Student: What chemical problem does this site on UPF0102 protein Greene101449_662, from Candidatus Peregrinibacteria, pose for an antibody Fv?

The target is: MADHLITGRNGEDVAMRYLLTSGYGLLGRNVRIARDELDLIVYDPVDGVIVFVEVKSRTINDPDFTPLLNFTDDKRACVARAAQRWIADQEKEWGWRIDLVLVAEGKVIDHLKDVNN

The starting design is: VH: EVQLLESGGGVVQPGGSLRLSCAASGFTGRVLSENWVRQAPGRGLEWVSAISVYSGSTYYADSVKGRFTISRDNSKNTLYLQMNSLRAEDTAVYYCAKYGKHDDSDGNHHVEYYWGQGTLVTVSS VL: DIVMTQSPLSLPVTPGEPASISCRSSQSSNELRFELFPDWYLQKPGQSPQLLIYLTSYRASGVPDRFSGSGSGTDFTLKISRVEAEDVGVYYCMQNLLFPYTFGQGTRLEIK

Backbone model:
């Protein structure tokens, strides 16, 4: 349904604004690599690394929602594969990580760093 | 209420030194970076230096690199700029500026840039 | 370094009429190609700069909605839909993504 999907599109915009106002630099959005898609690619100037951000959105802030439970081993592998391919296309080998940003009710409610470890 | 108060400006001969201070109070959000920006008389704004709150890394405009040192004393909530080997072209009003953000009660992310009133540095022979 | 170029540098405006200020960035030459989201500042006579617009298009707290920002890529615009006397001052665009941070030259808005 269109109403159920509105949070997903708004969720990536919300996450992007959060990251930009937090000092990250935007490198890409919705980057497709083969069959995989990277939601946001940002640069963390503090750690000097590329950050591949997976965005999870919900319409309602559910206290039982556990972002790591929704970020399965299969999804981690897909994001990591796409990240490695994106990194291989750069002029030098950058350090990188995967973060999870949780959006609910139009706002970022959690930012989980380095979730691929 | 956030207040930034610069001090330490004055008149100095070329080759001299000054130390600028910026005392901060009333900050309720999260500060991400702290900066010095200068404005020569009748001229535009020029970024001078920054310090990252997270890493403590320091950054400088090429025109001041090697002569100026930015630092912070967290116990006094004070930002410093040590200016050595001053030149006539360093004459300016120096502003401290703090970039930060906070979340309001509705969960919106707000960017806040706070500027002091500035302190005048005059380098004249 | 990213150069920010403003036009016009001087902008006389009749009160009540619109104003538009352009800011164009040079392209970054570093190893990464960042998207820029410049800020806009107003420095009123005798005052410190104050933030008007951040991330290209978001108004800072307390800024009237007659101010708007737009743009993408290398071309950015600040618009004032109806200029008022208190809008007099120098307007600067700024990029604060890549060090060194850089300002445009400034646009002096005056009532004619």
């Amino acid at each position: 349904m269109a109403d159920h999907l509105i949070t997903g599109r708004n969720g990536e915009d919300v996450a992007m604004r959060y990251l930009l106002t937090s000092g990250y630099g935007l490198l890409g959005r919705n980057v497709r690599i083969a069959r995989d898609e990277l939601d946001l690619i940002v640069y963390d100037p503090v750690d000097g690394v590329i950050v591949f951000v997976e965005v999870k959105s919900r319409t309602i802030n559910d206290p039982d929602f556990t972002p790591l439970l929704n970020f399965t081993d299969d999804k981690r592998a897909c994001v990591a594969r796409a990240a490695q391919r994106w990194i291989a296309d750069q002029e030098k080998e950058w350090g990188w990580r995967i973060d999870l940003v949780l959006v609910a009710e139009g706002k970022v409610i959690d930012h989980l760093k380095d979730v691929n470890n | 209420e956030v207040q930034l108060l610069e001090s330490g400006g004055g008149v100095v001969q070329p080759g001299g030194s000054l130390r600028l201070s910026c005392a901060a109070s009333g900050f309720t959000g999260r500060v991400l970076s702290e900066n010095w920006v200068r404005q020569a008389p009748g001229r535009g704004l020029e970024w001078v230096s920054a310090i990252s709150v997270y890493s403590g890394s320091t950054y400088y405009a090429d025109s001041v690199k090697g002569r100026f040192t930015i630092s912070r004393d967290n116990s006094k909530n004070t930002l410093y700029l040590q200016m050595n080997s001053l030149r006539a072209e360093d004459t300016a009003v120096y502003y401290c500026a703090k970039y930060g953000k906070h979340d309001d009660s509705d969960g919106n992310h707000h960017v806040e840039y706070y500027w002091g009133q500035g302190t005048l540095v005059t380098v004249s022979s | 370094d990213i150069v920010m170029t403003q036009s016009p540098l001087s902008l006389p405006v009749t009160p009540g009429e619109p104003a538009s200020i352009s800011c164009r960035s040079s392209q970054s030459s570093n190893e990464l190609r960042f998207e820029l989201f410049p800020d806009w500042y107003l420095q009123k006579p005798g005052q410190s700069p104050q933030l008007l617009i951040y991330l290209t298009s978001y108004r800072a707290s307390g800024v009237p909605d007659r101010f708007s920002g737009s743009g993408s890529g290398t071309d950015f615009t600040l618009k004032i839909s109806r200029v008022e006397a208190e809008d007099v001052g120098v307007y600067y665009c700024m990029q604060n993504l890549l060090f060194p941070y850089t300002f445009g030259q400034g646009t002096r808005l005056e009532i004619k």

Tutor: The binder must cover greasy side chains while satisfying polar groups beside them. The target's L20, L26, L27, Y43 and W94 share the site with charged R17 and K92, and with T21 and S22 at the end of a helix. Numbering is sequential along each chain, and binder residues are marked heavy or light. All structures and binding effects here are computed, not measured.

Student: What does light E35R do in the first round?

Tutor: It is predicted to impair binding, so the start is retained. Light E35, in CDR-L1, rests against target L26, and their backbones share a hydrogen bond. The arginine variant has no reliable pose, so contacts cannot explain the result.

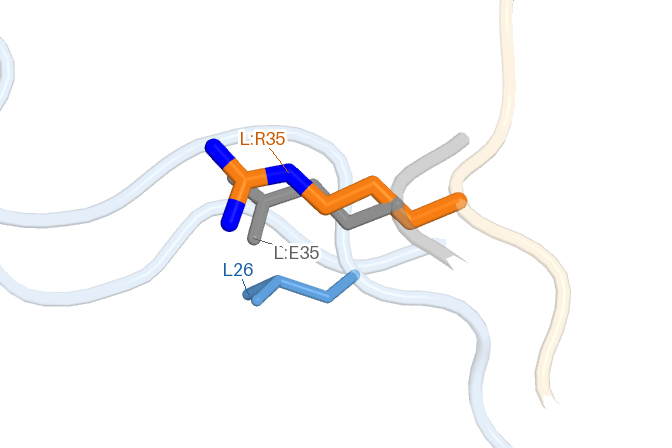
Light E35R is shown by target L26, with the old side chain gray, the new one orange and target residues blue. The close-ups each come from a single predicted structure, whose polar contacts are dashed; the description keeps to bonds found in a majority of the models.

Student: What about heavy Y54E?

Tutor: The predicted effect is positive, making this the best design so far. In CDR-H2, glutamate lies against target V46 as tyrosine does, so the ring seems dispensable. Elsewhere, heavy K101 loses its packing against target S22. Neither observation explains the gain.

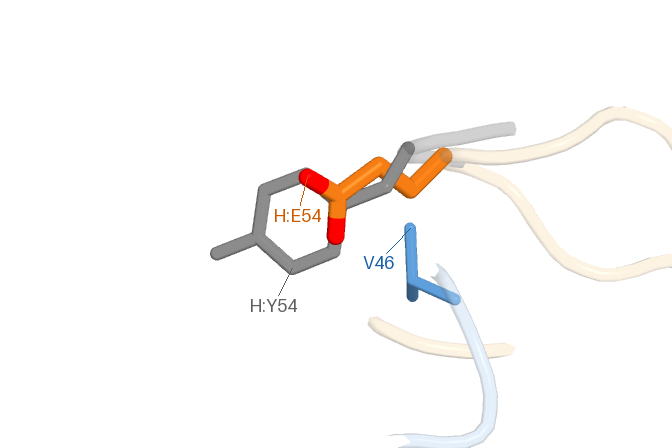
Heavy Y54E is shown beside target V46.

Student: And light Y54L with light L97V?

Tutor: The predicted effect is about neutral, and neither is kept. Framework residue light 54 trades a hydrogen bond to target R17 for contact with target I6, while light 97 in CDR-L3 still only grazes the surface. The binder sits differently, which obscures each mutation's role.

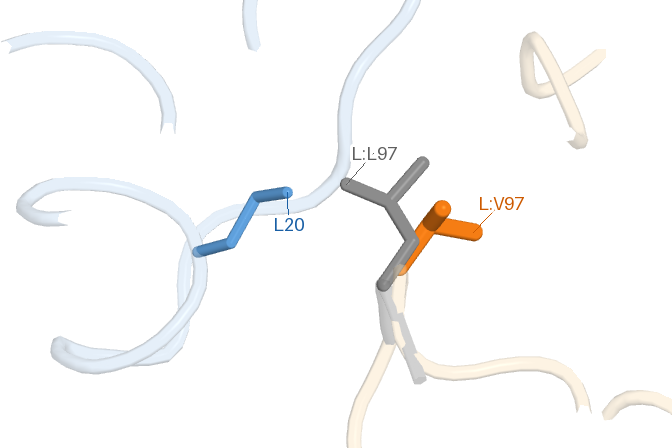
Light L97V appears near target L20, with the old binder laid onto the new pose.

Student: How do heavy H110N and light Y58F fare?

Tutor: They are predicted to improve binding, and both carry forward. Heavy H110 in CDR-H3 only brushes target R17, whereas asparagine hydrogen-bonds to it, as suits an amide beside arginine. Light F58 in CDR-L2 stays against that arginine without the hydroxyl, and heavy H109 gains contact with target V108. Neither mutation can be credited alone.

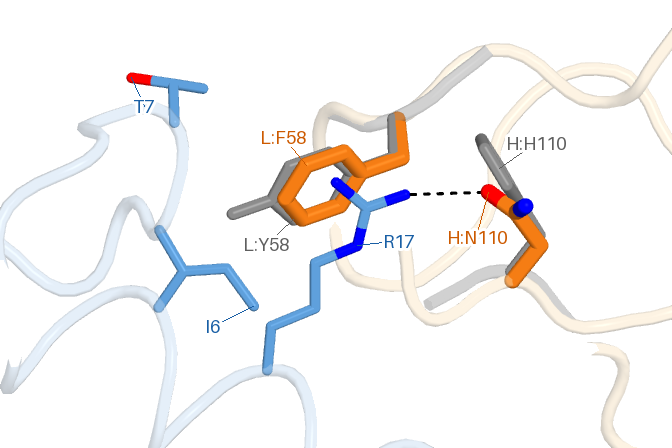
Light Y58F and heavy H110N are shown with target I6, T7 and R17.

Student: What happens with light E35D and light F37Y?

Tutor: The predicted effect is strongly negative, so both are dropped. The shorter light D35 loses the backbone bond to target L26, and light Y37 keeps target L20 but leaves L26. The pose shifts and heavy N110 loses its bond to target R17. New contacts, including a salt bridge from heavy E54 to target K113, apparently cannot compensate.

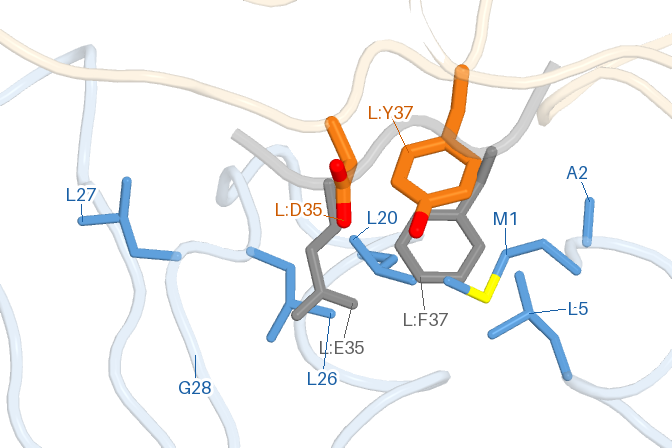
Light F37Y and E35D are shown with target residues including L20, L26 and L27.

Student: And heavy E54D with heavy V111W?

Tutor: The pair is predicted to impair binding severely and is discarded. Beforehand, heavy E54 touches target V46 and heavy V111 touches target T21. Tryptophan may be too bulky against the helix, but without a dependable pose that remains a guess.

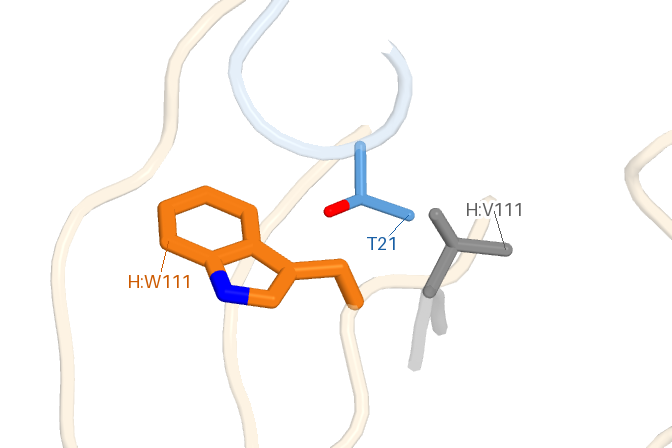
Heavy V111W appears by target T21, with the variant laid onto the earlier pose.

Student: What does light Y54M do alone?

Tutor: Its predicted effect is strongly negative, so tyrosine stays. Methionine lacks the hydroxyl for bonding to target R17, and no convincing pose emerges. That bond cannot be the whole explanation, since the earlier leucine variant also loses it and comes out level.

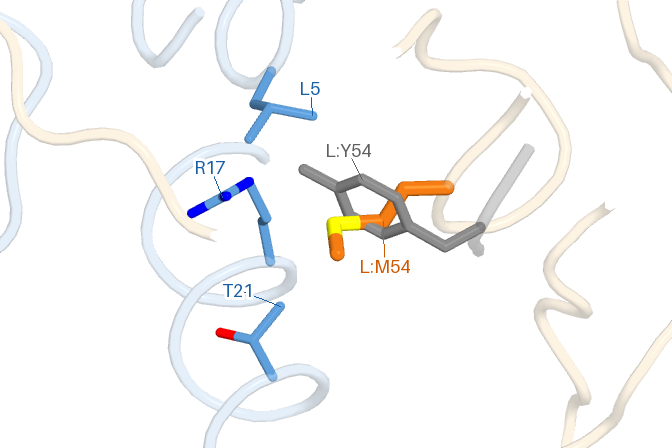
Light Y54M is shown with target L5, R17 and T21.

Student: How about heavy S52R?

Tutor: It is predicted to improve binding and joins the best design so far. Serine at this CDR-H2 position makes no lasting contact, while arginine reaches target P45, so length probably helps. Heavy K101 also settles against target T21 and S22, moving its hydrogen bond from S22 to T21.

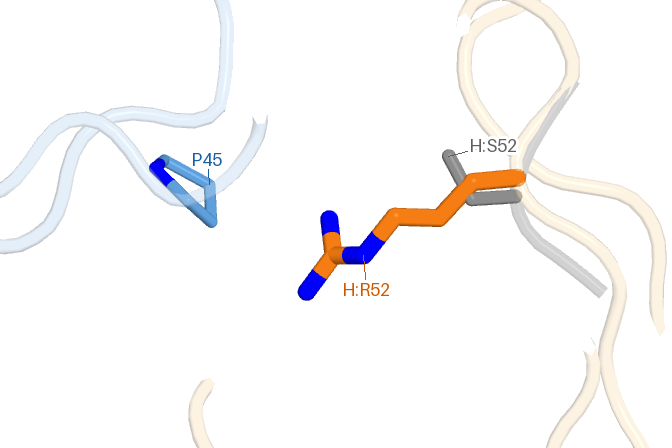
Heavy S52R is shown beside target P45.

Student: What comes of heavy L32Y with light T56F?

Tutor: The predicted effect is negative by a wide margin, and neither stays. Heavy L32 in CDR-H1 sits against target S22, while light T56 has no consistent partner. Tyrosine might crowd the helix end, but the variant cannot be placed reliably.

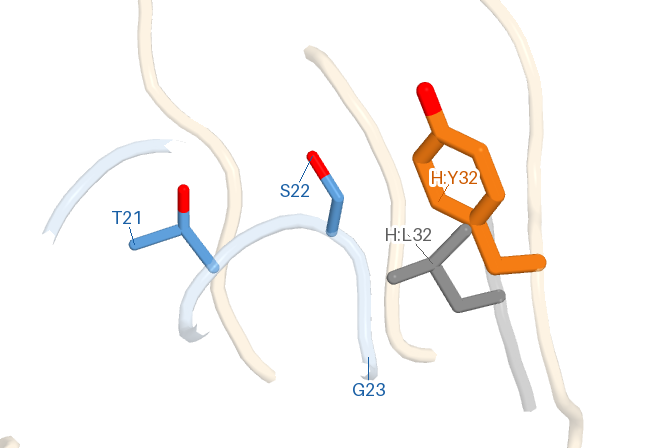
Heavy L32Y appears near target T21, S22 and G23, with the variant laid onto the earlier pose.

Student: And light F34Y with light F37W?

Tutor: They are predicted to impair binding greatly and are set aside. Light F34 covers target G25, L27 and Y43, and light F37 covers target H4, I6, L20 and L26. This largely nonpolar surface may not accept bigger, more polar rings, though there is no trustworthy pose to check.

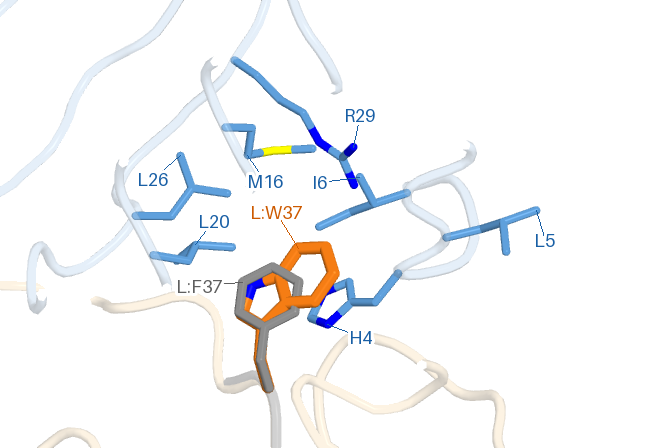
Light F37W is shown among target residues including H4, I6, L20 and L26.

Student: What about heavy N108D with light E31P?

Tutor: The predicted effect is strongly negative, so both are rejected. Heavy N108 only skims target R17, but light E31 lies against target K92 and W94, forming a salt bridge with the lysine. Proline removes that charge and could distort CDR-L1, although the uncertain pose leaves the cause open.

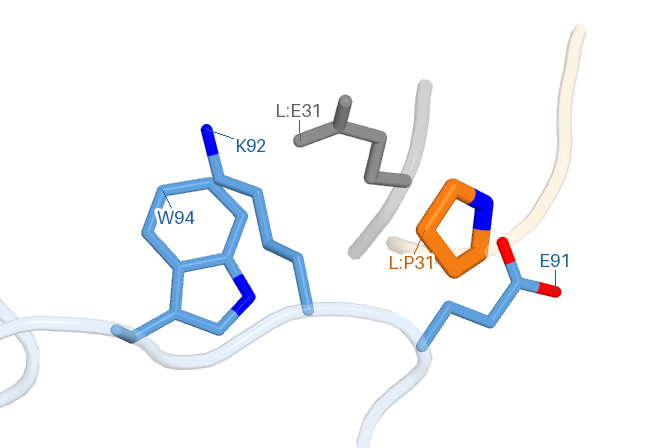
Light E31P appears by target E91, K92 and W94, with the variant laid onto the earlier pose.

Student: How does the round with light F34V and light F37A go?

Tutor: These are predicted to impair binding, so the phenylalanines remain. Light V34 retains target G25 and L27 but misses Y43, and light A37 has no stable contact. Smaller side chains seem to leave the patch partly uncovered.

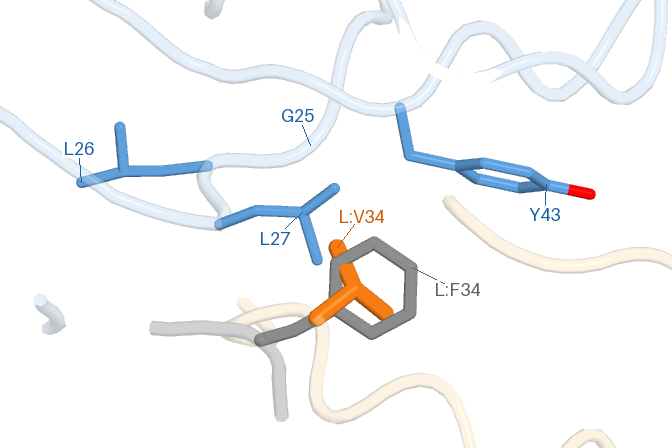
Light F34V is shown with target G25, L26, L27 and Y43.

Student: And heavy K101M with heavy H109Y?

Tutor: The predicted effect is negative, and neither is adopted. Heavy M101 still touches target T21 but loses the hydrogen bond to it, along with contact to target Y18 and S22. Heavy Y109 keeps its backbone bond to target R17 and adds a bond to the backbone of target V108, yet stops packing against the arginine. The losses may outweigh the gains, which include a salt bridge from heavy D103 to target K107.

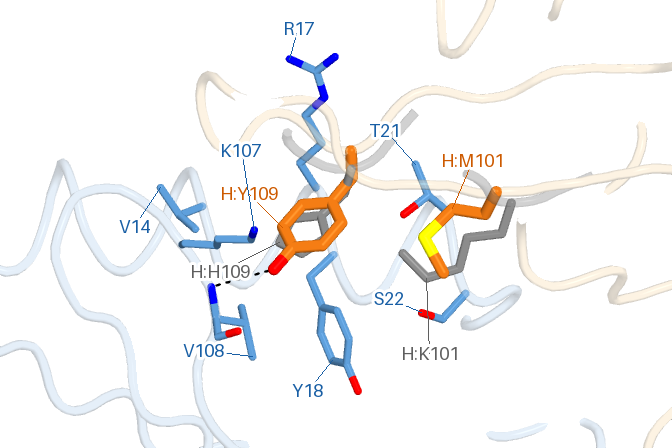
Heavy H109Y and K101M are shown with target residues including R17, Y18, T21, S22 and V108.

Student: What do light R33K and light E35I do?

Tutor: They are predicted to improve binding and enter the best design so far. Light 33 remains at the fringe of target L26 and L27. Light I35 gives up glutamate's contacts with target H4 but preserves the backbone bond and packing with target L26. A nonpolar neighbor plausibly suits that leucine, though the mutations are not tested separately.

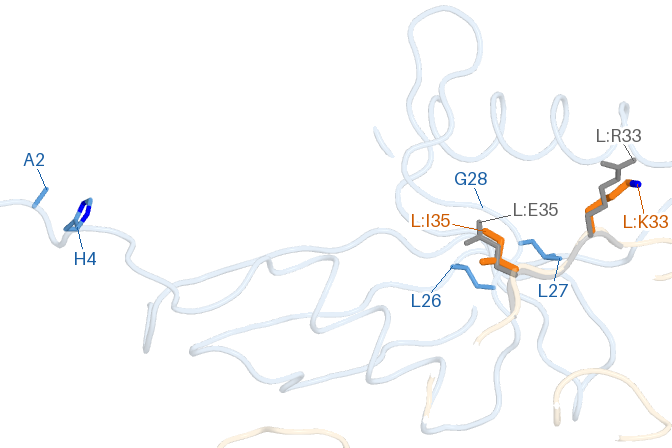
Light E35I and R33K are shown with target residues including H4, L26 and L27.

Student: What about heavy K101Q with light F34L?

Tutor: Their predicted effect is negative, so they are left out. Heavy Q101 hydrogen-bonds to target T21 and S22 but no longer packs against the serine. Light L34, like valine, misses target Y43, suggesting the ring supplies useful reach. Heavy H109 also loses packing against target R17.

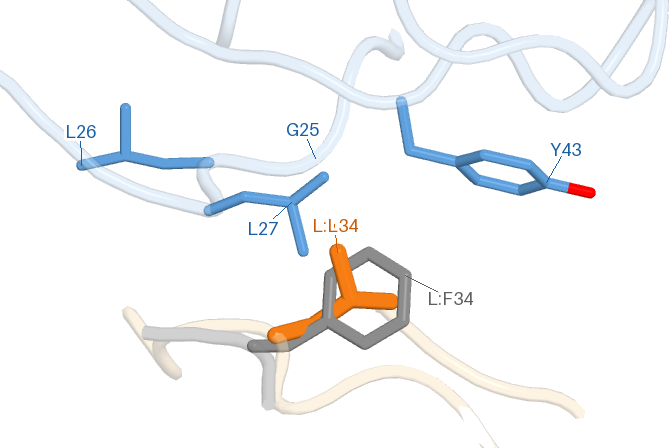
Light F34L is shown with target G25, L26, L27 and Y43.

Student: And heavy E54D with light F58E?

Tutor: This pair is predicted to impair binding and is not kept. Heavy D54 still touches target V46, while light E58 replaces ring packing on target R17 with salt bridges to target R9 and R17. However, heavy H109 loses its hold on that same R17, so charge pairing may come at the expense of neighboring contacts.

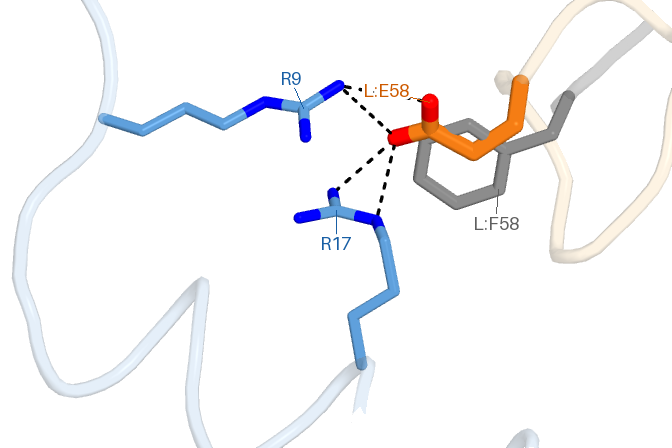
Light F58E is shown with target R9 and R17.

Student: Which design is best overall?

Tutor: The one with heavy S52R, Y54E and H110N and light R33K, E35I and Y58F. Together they are predicted to improve binding greatly over the start, with a confidently modelled interface.

Its sequence is: VH: EVQLLESGGGVVQPGGSLRLSCAASGFTGRVLSENWVRQAPGRGLEWVSAIRVESGSTYYADSVKGRFTISRDNSKNTLYLQMNSLRAEDTAVYYCAKYGKHDDSDGNHNVEYYWGQGTLVTVSS VL: DIVMTQSPLSLPVTPGEPASISCRSSQSSNELKFILFPDWYLQKPGQSPQLLIYLTSFRASGVPDRFSGSGSGTDFTLKISRVEAEDVGVYYCMQNLLFPYTFGQGTRLEIK

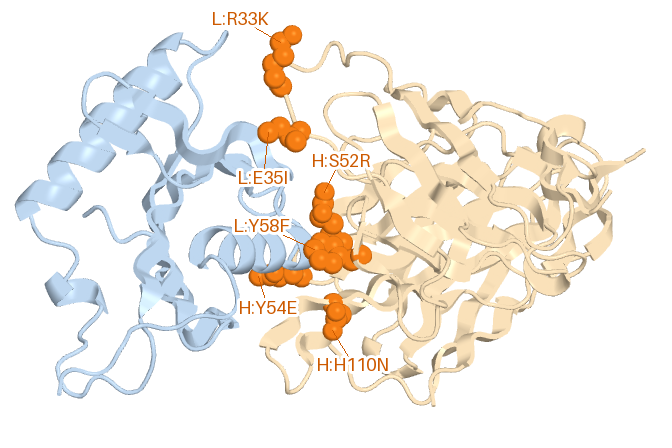
The final complex shows the target in pale blue and the binder in pale orange, with side chains that differ from the start as orange spheres.

Student: So what does this target want from a binder?

Tutor: The predictions favor a nonpolar CDR-L1 surface, with light L32, F34, I35 and F37 covering the patch around target L26, L27 and Y43. They favor keeping the backbone bond to target L26 and an acidic light E31 beside target K92.

Around target R17, they favor rings and neutral hydrogen-bond partners: light Y54 and F58, and heavy H109 and N110. Heavy Y99 and K101 supply hydrogen bonds to target T21, while aliphatic heavy L32, heavy V111 and light L55 fit along the helix. Long heavy R52 and E54 reach the target's P45 and V46 loop.

They disfavor resizing the light F34 and F37 rings, arginine or aspartate at light 35, methionine at light 54, proline at light 31, glutamate at light 58, replacing heavy K101, and large aromatics at heavy 32 or 111. Most of those cautions come from paired mutations, so the blame on any one position is tentative.